Target, a DUF1508 domain-containing protein from Candidatus Yanofskybacteria (possibly a single domain): MKKILNVKTKYGSFNCIFESEKDIGGYSVEAKNVQGAVSWGKNINEAKRMIVEAVEGAIEAKAIFRIQ

Starting antibody Fv: VH: QVQLPESGPRLVKPSETLSLTCSVSGESISRGRYAWTWIRQHPGKGLEWIGNIFRGGYTSYSPSLKTRLTISIDTSKNQFYLRLNSATAADTAVYYCARGLLGDEDVPGYMNALGVWGQGTTVTVSS VL: DIVMTQSPLSLPVTPGEPASISCRSSQSLLDDDGTTLLDWYLQKPGQSPQLLIYLASNRFSGVPDRFSGSGSGTYFTLKISRVEAEDVGVYYCMQSFQSPDTFGQGTKVEIK

The site comprised a helix (Ile44 to Met50), strands bearing Gly25, Tyr27 and Trp40, and loops around Asp23 and Lys42. Antibody residues carry H: or L: and are numbered sequentially along each chain; unprefixed residues are the target's. All structures and binding outcomes were computed, not measured. Each design was built from and compared with the reference, the best design so far.

Design 1 carried H:Gly103 to Asp and L:Asp32 to Met; predicted binding diminished. H:Gly103 had made no stable contact, whereas L:Asp32 had lain against Ile44 and formed a salt bridge with Lys48, which methionine cannot do. The complex could not be modelled reliably, and neither replacement was isolated.

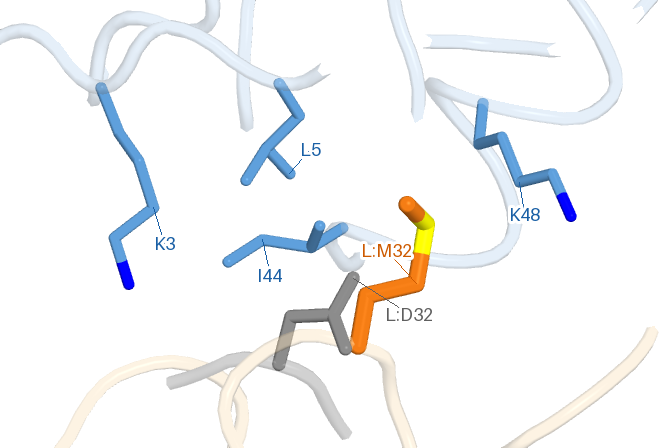
L:Asp32 to Met near Ile44 and Lys48, with the old side chain gray, the new one orange and target residues blue. Dashes in these pictures mark polar contacts in a single prediction; the discussion ignores those that don't recur across predictions.

With H:Tyr58 to Lys, H:Gly103 to Pro and H:Asp104 to Glu, design 2 was expected to bind worse. Only the tyrosine had steadily touched the target, at Trp40. Losing its ring or stiffening CDR-H3 with proline may explain why no dependable pose emerged.

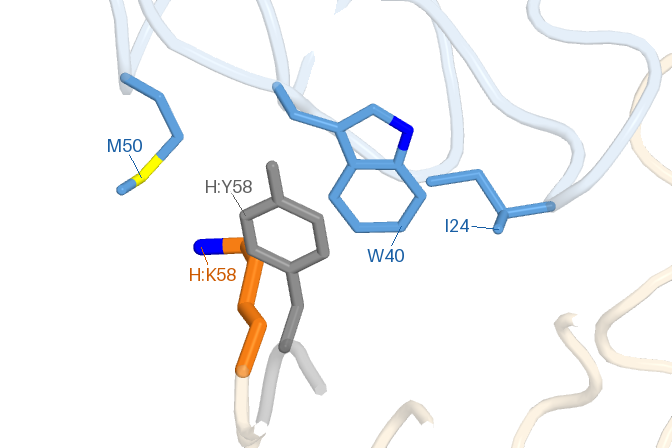
H:Tyr58 to Lys near Ile24, Trp40 and Met50.

The modelled effect of L:Ser96 to Arg and L:Gln98 to Thr in design 3 was reduced engagement. The serine's backbone had hydrogen-bonded to Asn43, and the glutamine to Arg49. Placement became uncertain, perhaps because arginine crowded CDR-L3 or threonine was too short.

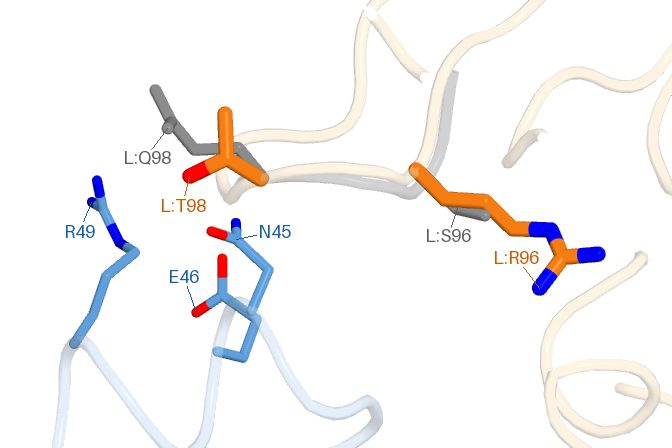
L:Ser96 to Arg and L:Gln98 to Thr, overlaid on the earlier pose near Asn45, Glu46 and Arg49.

Once H:Leu102 to Asp and H:Pro108 to Met were made in design 4, predicted recognition deteriorated. The leucine had rested against Gly25 and Trp40, and the proline had grazed Tyr27. With no reliable pose, their separate effects were unresolved.

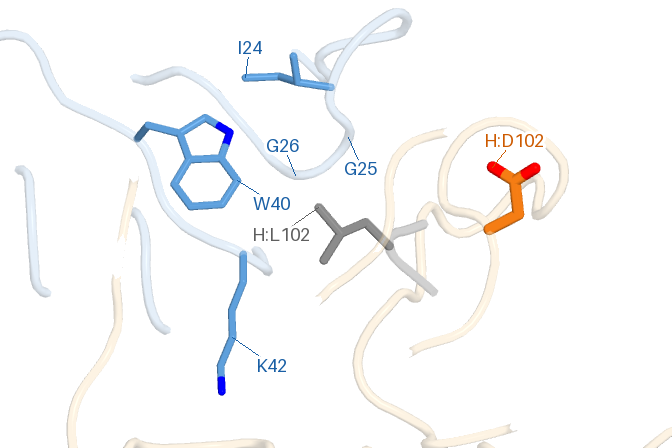
H:Leu102 to Asp, overlaid on the earlier pose near Gly25, Trp40 and Lys42.

Design 5 carried L:Gln98 to Lys alone; predicted binding weakened. A neutral hydrogen-bonding partner of Arg49 had become a positive charge, so repulsion was a likely reason that the complex was no longer well defined.

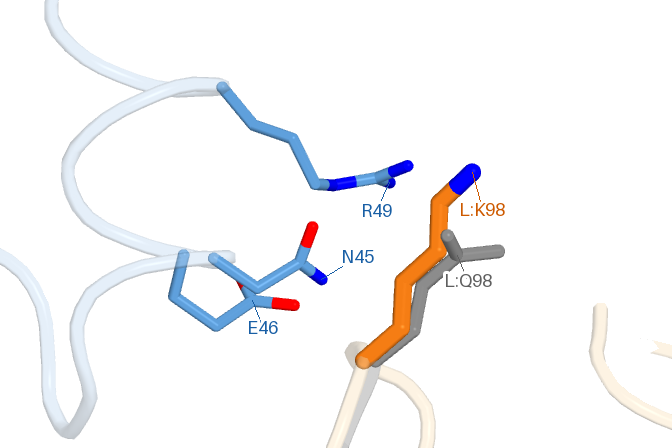
L:Gln98 to Lys, overlaid on the earlier pose near Asn45, Glu46 and Arg49.

With H:Ser60 to Tyr and H:Tyr110 to Gln, design 6 was expected to bind better and became the reference. Where serine had made no lasting contact, H:Tyr60 lay against Lys42 and Glu46 and hydrogen-bonded to the Lys42 backbone. Neither residue at H:110 engaged the target steadily, making the longer reach of H:Tyr60 the likelier, though unisolated, cause.

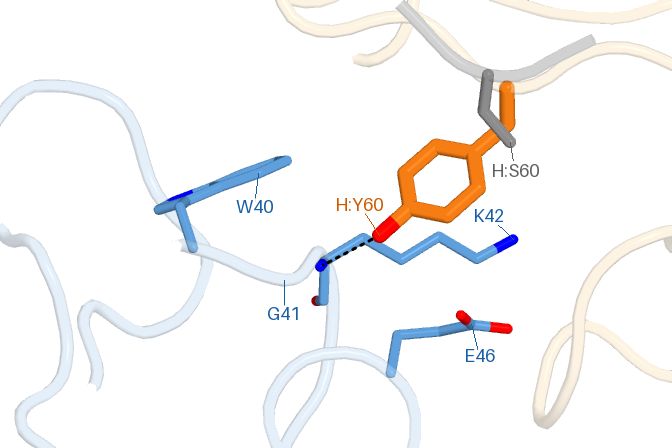
H:Ser60 to Tyr near Trp40, Lys42 and Glu46.

The modelled effect of H:Leu102 to Asp, L:Ser96 to Thr and L:Gln98 to Asn in design 7 was sharply reduced engagement. The original residues had contacted Gly25 and Trp40, Asn43, and Arg49, respectively. No trustworthy pose remained to show which change mattered.

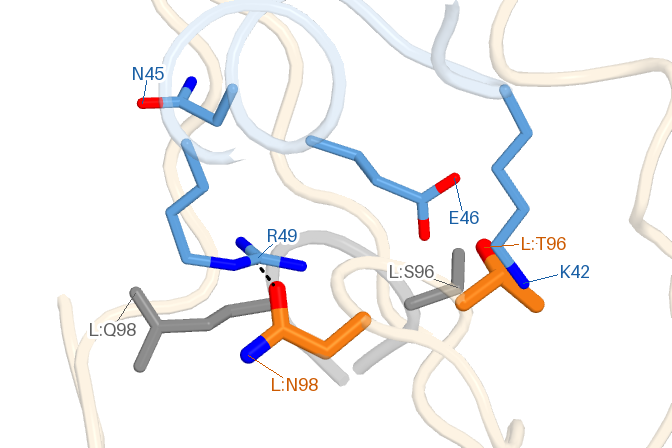
L:Ser96 to Thr and L:Gln98 to Asn near Lys42, Asn45, Glu46 and Arg49.

When H:Tyr58 to Asp and L:Ser99 to Arg were made in design 8, predicted recognition deteriorated greatly. The ring against Trp40 was removed, and a bulky cation replaced a serine whose backbone had bonded to Glu46. Either could have unsettled the pose.

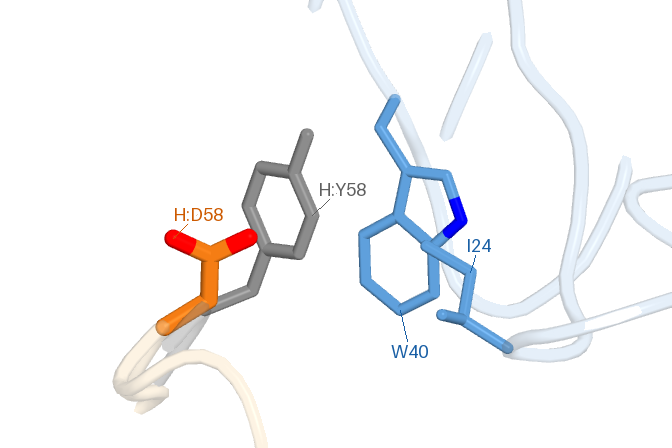
H:Tyr58 to Asp, overlaid on the earlier pose near Ile24 and Trp40.

Design 9 carried H:Arg55 to Gly, H:Tyr60 to Lys and L:Phe97 to Tyr; predicted binding fell steeply. Glycine could not keep the arginine's salt bridge and hydrogen bond with Asp23, and lysine put a like charge where tyrosine had met Lys42. L:Phe97 had bonded through its backbone to Asn43 and Asn45. The uncertain model did not separate these effects.

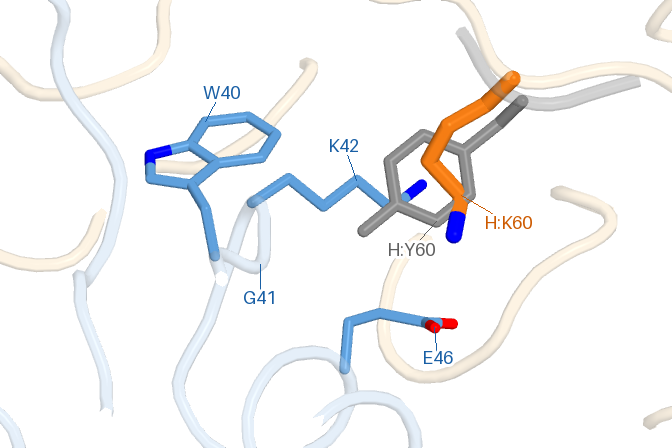
H:Tyr60 to Lys, overlaid on the earlier pose near Trp40, Lys42 and Glu46.

With H:Leu102 to Asn, H:Gln110 to Gly and L:Asp31 to Glu, design 10 was expected to bind much worse and could not be placed reliably. H:Leu102 had touched Gly25 and Trp40, while H:Gln110 had no regular partner. L:Asp31 had hydrogen-bonded to the backbone of Ile44 and Asn45, a geometry that the longer glutamate might have missed.

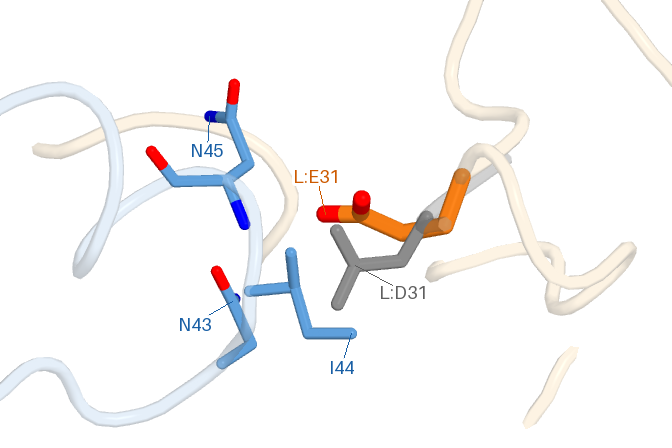
L:Asp31 to Glu, overlaid on the earlier pose near Asn43, Ile44 and Asn45.

The modelled effect of L:Asp31 to Asn alone in design 11 was greatly reduced engagement, without a well-defined complex. Asparagine retained the size but not the charge. Ile44 and Asn45 begin the helix, where exposed backbone NH groups would be expected to favor a carboxylate.

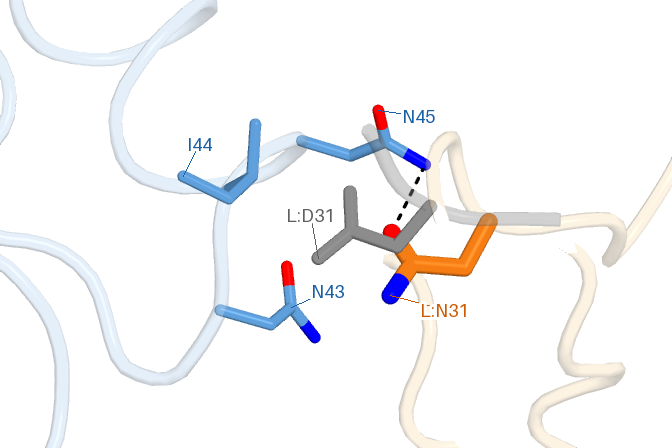
L:Asp31 to Asn near Asn43, Ile44 and Asn45.

Once H:Tyr58 to Ile was made in design 12, predicted recognition deteriorated markedly and the pose became doubtful. Isoleucine is hydrophobic but lacks the flat ring that had met Trp40, suggesting that nonpolar character was insufficient.

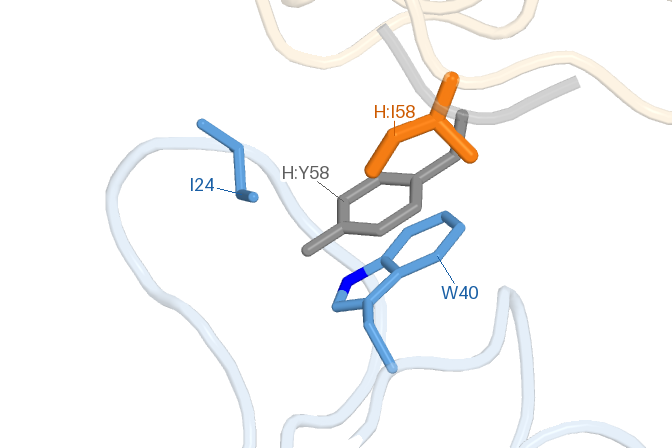
H:Tyr58 to Ile, overlaid on the earlier pose near Ile24 and Trp40.

Design 13 carried H:Tyr58 to Val; predicted binding again dropped sharply, with no dependable placement. Valine offered Trp40 still less surface. All replacements tried here were consistent with a need for tyrosine's ring or reach.

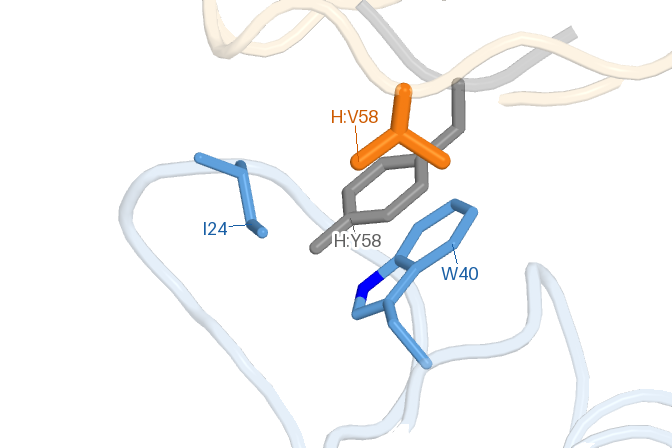
H:Tyr58 to Val near Ile24 and Trp40.

With H:Ala35 to Ser, L:Ser96 to Thr and L:Gln98 to Asn, design 14 was expected to bind better and became the reference. L:Thr96 kept the backbone bond to Asn43. Whereas the glutamine had only leaned against Arg49 in design 6, L:Asn98 hydrogen-bonded to both Asn45 and Arg49, suggesting a better fit for the shorter amide. H:35 made no stable contact before or after, and no replacement could be credited individually.

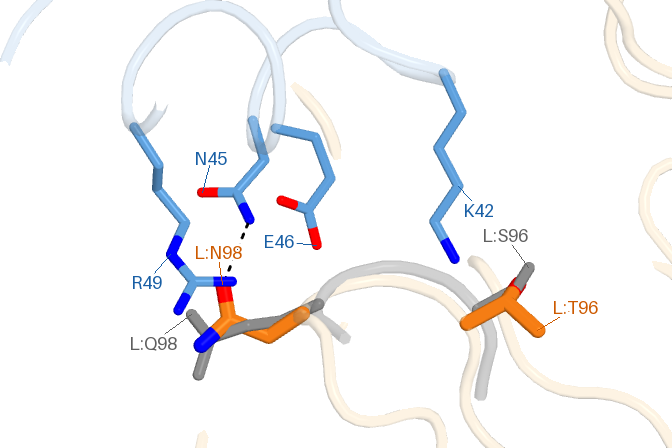
L:Ser96 to Thr and L:Gln98 to Asn near Lys42, Asn45, Glu46 and Arg49.

The modelled effect of H:Leu102 to Asp alone in design 15 was greatly improved engagement, making it the reference. The leucine had touched Gly25, Trp40 and Lys42, but the aspartate had no steady partner. Elsewhere, H:Arg33 gained a hydrogen bond to the Lys22 backbone, H:Glu105 moved from Met1 to Lys22, and H:Pro108 settled against Tyr27, while H:Asp106 lost a salt bridge with Lys22. The benefit may therefore have come from rearrangement of CDR-H3.

The same replacement had appeared in designs 4 and 7, both predicted to bind worse. Design 7 differed from this one only in having alanine rather than serine at H:35, a dependence that the contacts did not explain.

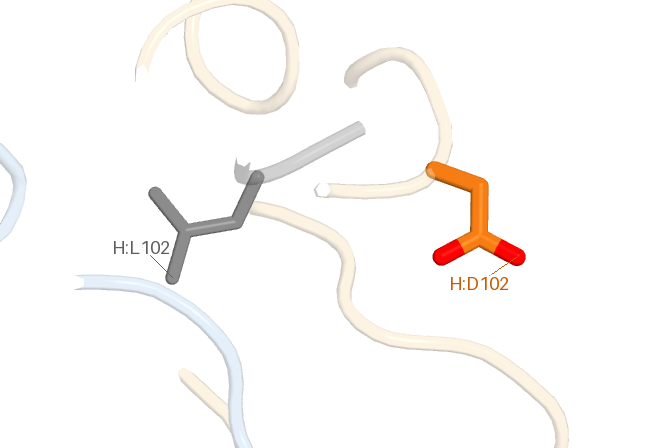
H:Leu102 to Asp, with the old binder overlaid on the new pose and no target residue close enough to draw.

When H:Asn112 to Glu and L:Asn98 to Thr were made in design 16, predicted recognition continued about the same, and the reference was retained. H:Glu112 traded a hydrogen bond to the Lys42 backbone for a salt bridge with that lysine. L:Thr98 kept the Asn45 bond but lost Arg49. H:Tyr60 gained contact with Met50, L:Ser99 lost hydrogen bonds to Glu46 and Arg49, and an unfavorable approach of L:Asp101 to Glu46 disappeared. Gains and losses apparently balanced.

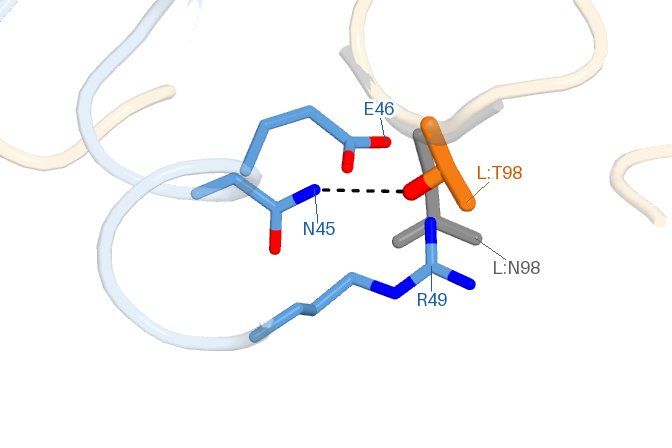
L:Asn98 to Thr near Asn45, Glu46 and Arg49.

Design 15 was the best overall, with a confidently modelled interface and much stronger predicted binding than the start. It carried H:Ser35, H:Tyr60, H:Asp102, H:Gln110, L:Thr96 and L:Asn98.

Final sequence: VH: QVQLPESGPRLVKPSETLSLTCSVSGESISRGRYSWTWIRQHPGKGLEWIGNIFRGGYTYYSPSLKTRLTISIDTSKNQFYLRLNSATAADTAVYYCARGLDGDEDVPGQMNALGVWGQGTTVTVSS VL: DIVMTQSPLSLPVTPGEPASISCRSSQSLLDDDGTTLLDWYLQKPGQSPQLLIYLASNRFSGVPDRFSGSGSGTYFTLKISRVEAEDVGVYYCMQTFNSPDTFGQGTKVEIK

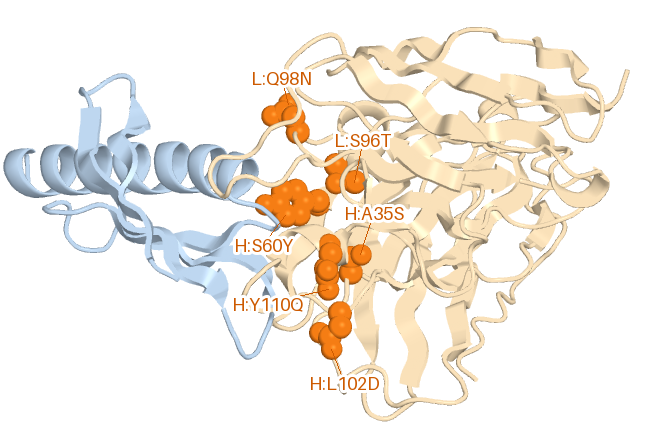
The whole final complex, with the target pale blue, the binder pale orange and side chains differing from the start as orange spheres.

At the helix, the predictions favored aspartate at L:31 against the Ile44 and Asn45 backbone, and a neutral polar residue at L:98 facing Asn45 and Arg49. Around Trp40 and Lys42, they favored tyrosine at H:58 and probably H:60, alongside H:Phe54 and H:Met111. The best model also retained CDR-L3 backbone bonds to Asn43 and Asn45, acidic L:Asp32 and L:Asp101 opposite Lys48 and Lys42, and H:Arg33 and H:Arg55 along the Lys22 to Ile24 loop, although these were not tested singly. Aspartate at H:102 was favored only in the background containing H:Ser35. The clearest changes to avoid, by these predictions, were neutralizing L:Asp31, placing lysine at L:98 beside Arg49, and exchanging H:Tyr58 for a branched aliphatic side chain.